# Mutating a minibinder against an acyl carrier protein

The target, an acyl carrier protein from Nocardiopsaceae: MSADDTNYQALVGGIVADALETRSVAPEDAFADLQVNSVLLLRIVAAIEDRLGTSIDIVDVLQAQTVGDLADLARSYALREEEESRG

The starting binder, 90 residues long: NSKRKLSRKELLKEDAKLGKKYVKRMFKSAKEGKSKKIKKAIKKLVKDMKEEFGEEIKGFFEEFLEELEEEEDLERMKKKFDKFMKKVLN

The target's site combines helical residues (Ser38, Val39, Leu42, Arg43, Val45, Ala46, Glu49, Ile58, Val59, Leu62 and Gln63) with loop residues (Asn37 and Ser55 through Asp57). The binder meets it with its first two helices.

Every structure and outcome here is a computed prediction, not a laboratory measurement. Each mutant is compared with the parent, the best design so far. Mutations always refer to the binder.

## 1. G19A and L45I

Problem: Is this mutant predicted to gain or lose affinity?

Solution: Likely to gain, and it becomes the parent. On helix 2, Leu45 packs against the target's Ser38, Val39 and Leu42, whereas Ile45 rests on Leu42 and Leu62. The binder's Lys44 gives up its own contact with Leu62. On helix 1, Ala19 only grazes the target's Leu42, as glycine does. Isoleucine may fit the leucine patch better, and alanine may steady the helix, but their effects cannot be separated.

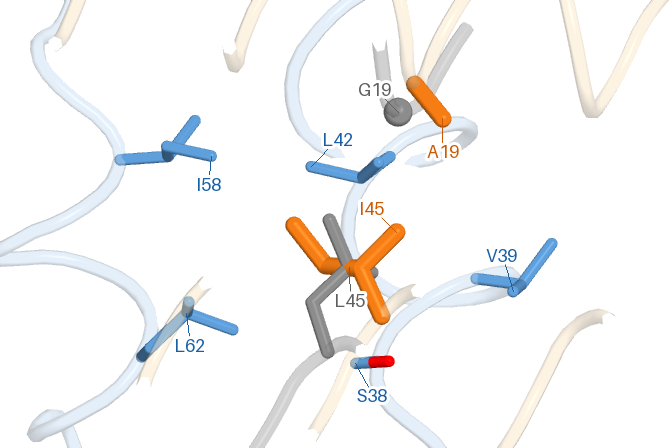
L45I and G19A near the target's Leu42 and Leu62, with old side chains gray, new ones orange and target residues blue. In every panel, a dashed line is a polar contact in that particular model; a bond that most other predictions lack is treated as absent in the text.

## 2. D15W, M26W, K44H and D48Q

Problem: Would these mutations tighten or loosen the modelled grip?

Solution: Loosen it greatly, so the parent stays. Trp15 gains a hydrogen bond to the target's Ser38 but forfeits aspartate's salt bridge with Arg43. On helix 2, His44 and Gln48 lose their predecessors' hydrogen bonds to Ser38. Trp26 keeps the target's Ile58 but leaves Val59. The added bulk apparently fails to repay the lost polar pairings.

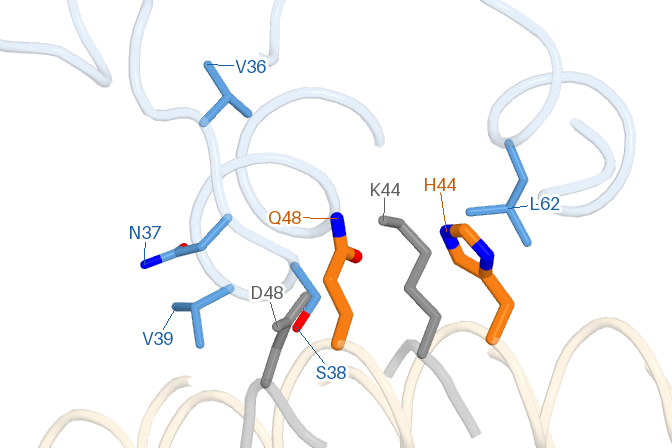
D48Q and K44H beside the target's Asn37, Ser38 and Leu62.

## 3. M26L and I45T

Problem: Do these mutations improve predicted affinity?

Solution: No, it drops sharply. Leu26, on helix 1, keeps methionine's contacts with the target's Ile58 and Val59 and adds Asp57. Thr45, however, only brushes the Leu42 and Leu62 that isoleucine packs against. A smaller, polar side chain on this greasy patch is the likelier culprit.

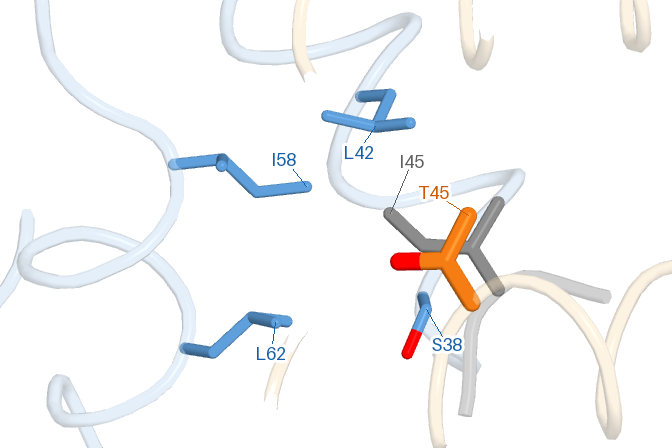
I45T facing the target's Ser38, Leu42, Ile58 and Leu62.

## 4. D15P, R25Y, I45L and E52K

Problem: Is affinity expected to rise or fall with this set?

Solution: Likely to fall steeply. No reliable bound structure emerges, so only the old contacts can guide us. The mutant removes Asp15's salt bridge to the target's Arg43 and Arg25's to Glu49, while proline may disrupt helix 1. It also undoes L45I and reverses the charge at position 52, beside the target's Val39.

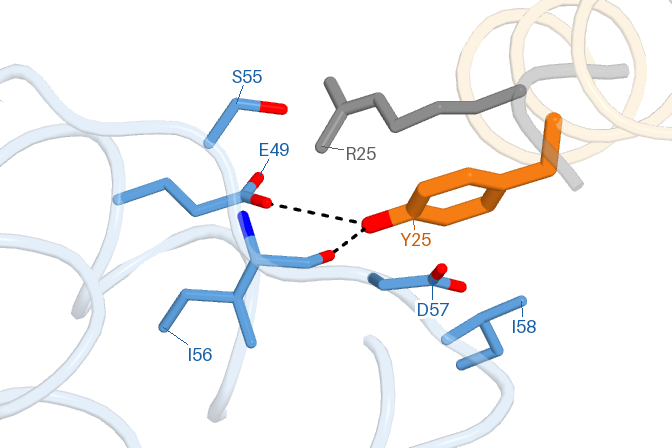
R25Y near the target's Glu49 and Ile56.

## 5. K37A and M49L

Problem: Would this pair strengthen or weaken the predicted hold?

Solution: Neither, likely, and the parent is kept. Ala37 loses lysine's packing on the target's Val59, while Leu49 settles against Val39, which methionine scarcely reaches. These helix 2 contacts may both be minor, or the changes may cancel.

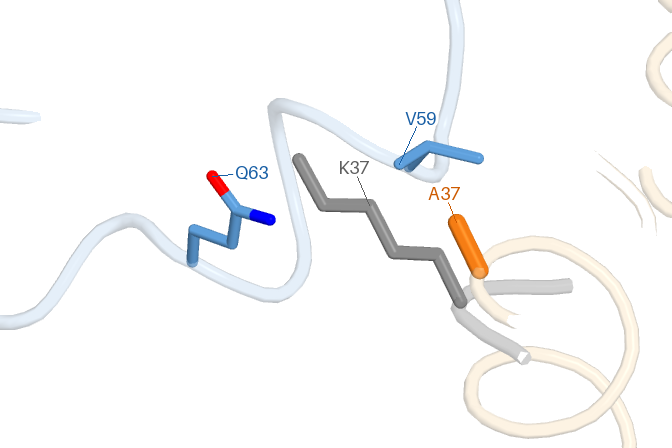
K37A near the target's Val59 and Gln63.

## 6. D15I and R25I

Problem: Does this pair improve modelled affinity?

Solution: No, it falls a long way, and the complex cannot be placed with confidence. Isoleucine can replace neither the salt bridges to the target's Arg43 and Glu49 nor Arg25's hydrogen bond to the Ile56 backbone. At least one of these charged helix 1 residues appears to be important.

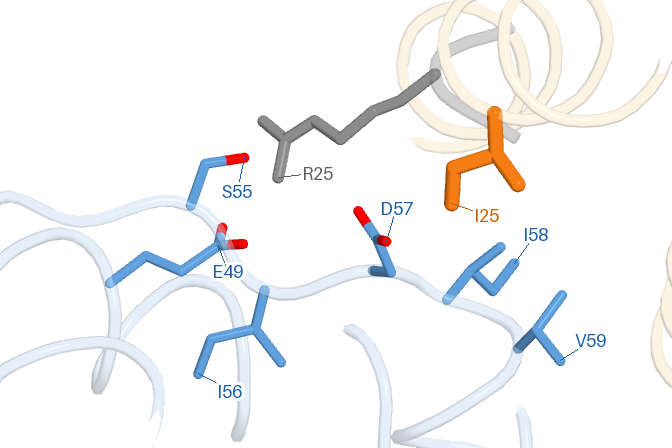
R25I near the target's Glu49 and Ile56.

## 7. K3R, M26A, I38V and I57Q

Problem: Should we expect this mutant to gain or lose affinity?

Solution: Expect a gain, making this the new parent. Ala26 trades methionine's packing on the target's Ile58 and Val59 for a light touch. Val38, on helix 2, just reaches Val59, and Gln57, on helix 3, has no lasting target contact. Arg3, in a loop, now lies against the target's Arg43 despite their like charges.

The binder's Glu52 also gains a salt bridge to Arg43. Smaller side chains may let the helices seat better, but no mutation can be credited alone.

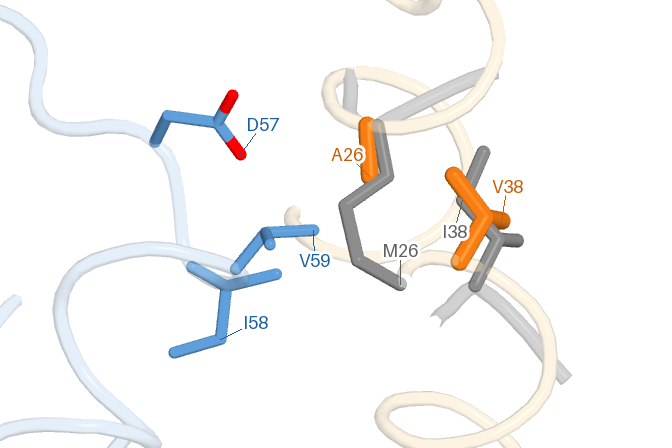
M26A and I38V beside the target's Asp57, Ile58 and Val59.

## 8. R4D, I45L, D48E and M49L

Problem: Would these changes tighten or loosen the computed grip?

Solution: Loosen it considerably. Leu45 leaves the target's Leu62 for Ser38 and Ile58, and the binder's Glu52 loses its salt bridge. Glu48 preserves aspartate's hydrogen bonds to the target's Ser38 and adds one to the Val39 backbone. Leu49 packs on Val39, and position 4 stays out of contact. Since M49L is tolerated in mutant 5, suspicion falls more on the altered shapes at 45 and 48.

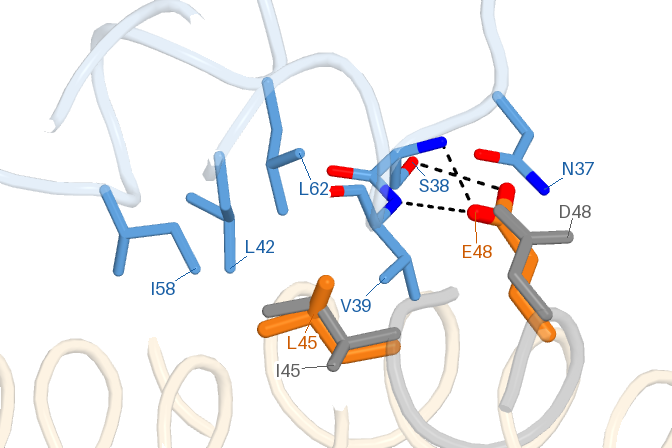
I45L and D48E near the target's Ser38, Leu42 and Leu62.

## 9. R25Y, A26R, V38M and E52V

Problem: Is predicted affinity improved by this combination?

Solution: No, it plunges, leaving no dependable binding arrangement. Tyr25 and Val52 lack the charges that pair with the target's Glu49 and Arg43. Arg26 and Met38 add bulk near its Val59 and might crowd the interface.

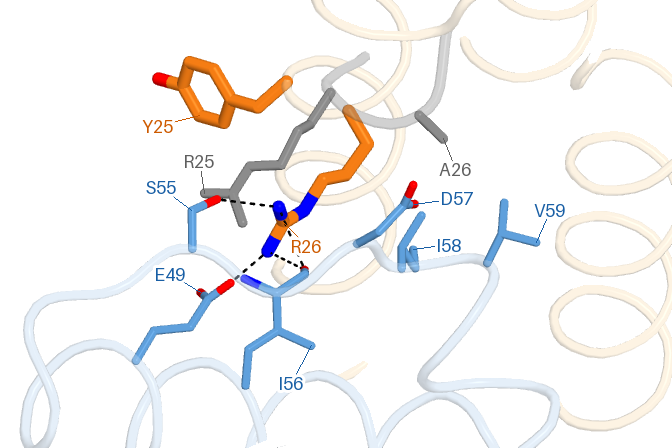
A26R and R25Y near the target's Glu49 and Ser55 through Val59.

## 10. G33S and K44I

Problem: Is this mutant predicted to bind more strongly or more weakly?

Solution: Likely neither, so it is not adopted. Loop position 33 makes no steady contact either way. Ile44 shifts its packing from the target's Ser38 to Leu62 but retains the backbone hydrogen bond to Ser38, which does not require a lysine side chain.

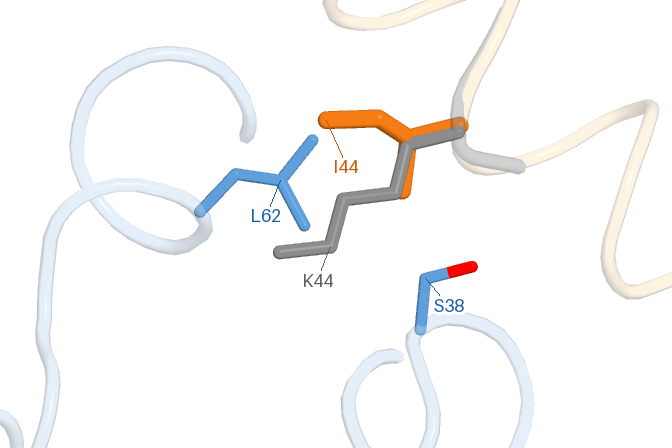
K44I beside the target's Ser38 and Leu62.

## 11. L11Q and M49L

Problem: Would these mutations firm up or relax the predicted grip?

Solution: Probably neither, and the parent stays. On helix 1, Gln11 reaches the target's Arg43, which leucine does not, while the binder's Arg3 moves away from it. Leu49 again packs on the target's Val39 without evident benefit. Arg3's contact looks replaceable.

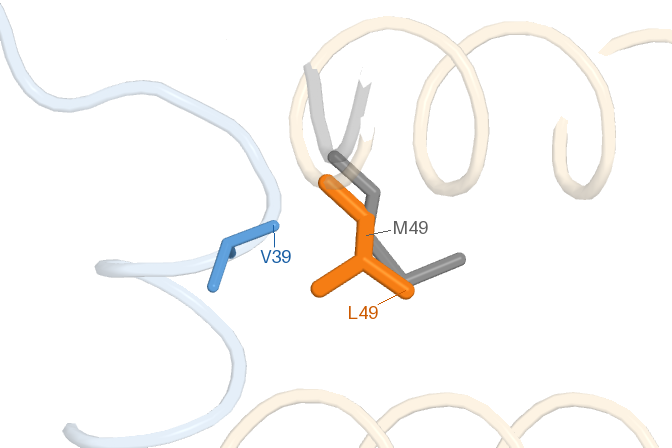
M49L next to the target's Val39.

## 12. R4K and K44M

Problem: Does computed affinity improve with this pair?

Solution: No, it is steady, and the parent is unchanged. Lys4 keeps the loop's charge and, like arginine, has no stable target contact. Met44 behaves like Ile44, bonding to the target's Ser38 through the backbone and leaning on Leu62. Extra hydrophobicity here seems to buy little.

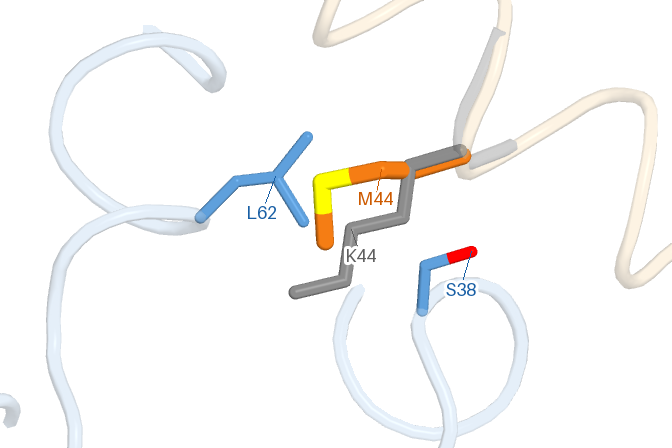
K44M beside the target's Ser38 and Leu62.

## 13. L18W and I45V

Problem: Is a gain or a loss of affinity predicted here?

Solution: A large loss is likely. Trp18, on helix 1, keeps leucine's contact with the target's Arg43 and adds Ala46, but the binder's Glu52 loses its salt bridge. Val45, a carbon shorter than isoleucine, holds the target's Leu42 but misses Leu62. Both crowding at 18 and underfilling at 45 could contribute.

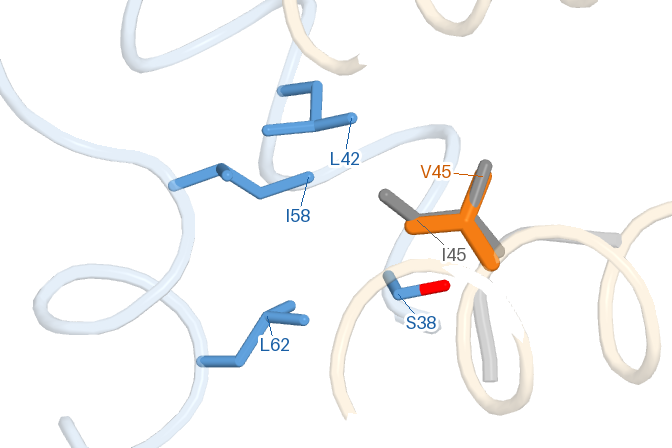
I45V facing the target's Leu42 and Leu62.

## 14. L18Q, Y22R, K37R and D48E

Problem: Would this set tighten or loosen the expected grip?

Solution: Loosen it by a wide margin. Tyr22, on helix 1, spreads across the target's Leu42, Val45, Ala46, Glu49 and Ile58, hydrogen bonding to Glu49 and the Ala46 backbone. Arg22 offers a salt bridge to Glu49 but packs only on Ile58. Gln18 slips off the target's Arg43, while Arg37 and Glu48 largely preserve the old contacts. Losing the ring's broad coverage probably matters.

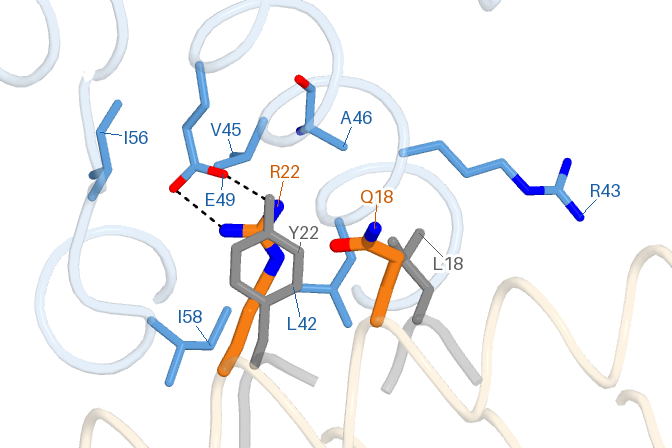
Y22R and L18Q among the target's Leu42, Arg43, Ala46 and Glu49.

## 15. Y22T and I45V

Problem: Do these substitutions raise predicted affinity?

Solution: No, it drops. Thr22 still touches the target's Leu42 and Ile58 but loses tyrosine's other packing and hydrogen bonds. Val45 again misses the target's Leu62, and the binder's Arg25, Ser29 and Glu52 lose polar contacts. Both new side chains seem too short for their places.

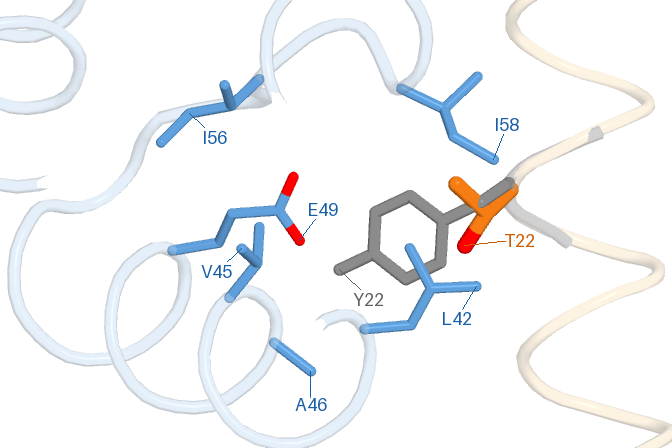
Y22T near the target's Leu42, Glu49 and Ile58.

## 16. D15N and Y22S

Problem: Is this mutant expected to gain or lose affinity?

Solution: Likely to lose, so the parent stands. Asn15 keeps its packing on the target's Val39 but, being neutral, cannot form the Arg43 salt bridge. Ser22 hardly reaches the target's Leu42 and Ile58. As with both other Tyr22 replacements, the binder's Arg25 lets go of the target's Ile56 backbone, suggesting that the ring helps position it.

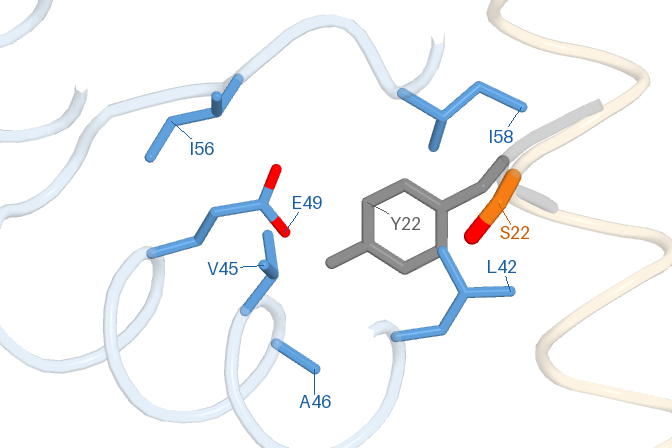
Y22S near the target's Leu42, Glu49 and Ile58.

## The best design

Mutant 7 is the best overall, carrying K3R, G19A, M26A, I38V, L45I and I57Q. It is predicted to bind far better than the start, with a confidently modelled interface.

Its sequence: NSRRKLSRKELLKEDAKLAKKYVKRAFKSAKEGKSKKVKKAIKKIVKDMKEEFGEEQKGFFEEFLEELEEEEDLERMKKKFDKFMKKVLN

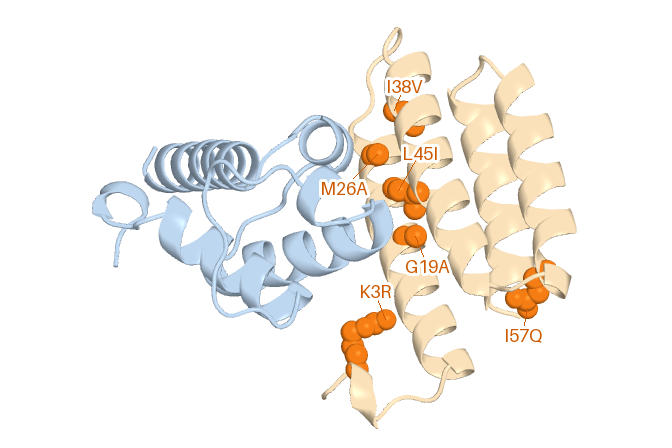
The whole final complex, with the target pale blue, the binder pale orange and side chains that differ from the start as orange spheres.

## What this target wants

Every mutant changes several positions, so these preferences are inferences. The predictions favor a hydrophobic center, with binder Tyr22 covering the target's Leu42, Val45, Ala46 and Ile58, and binder Ile45 spanning Leu42 and Leu62.

Around that center, they favor matched polar partners. The binder's Asp15 and Glu52 pair with the target's Arg43, its Arg25 with Glu49 and the Ile56 backbone, and its Asp48 with Ser38. Leucine at binder position 18 and alanine at 26 complete the best arrangement, while positions 37, 44 and 49 tolerate some variation.

The predictions argue against removing those charges, replacing the tyrosine, swapping Ile45 even for a close relative, or putting tryptophan at 18 or bulky groups at 26.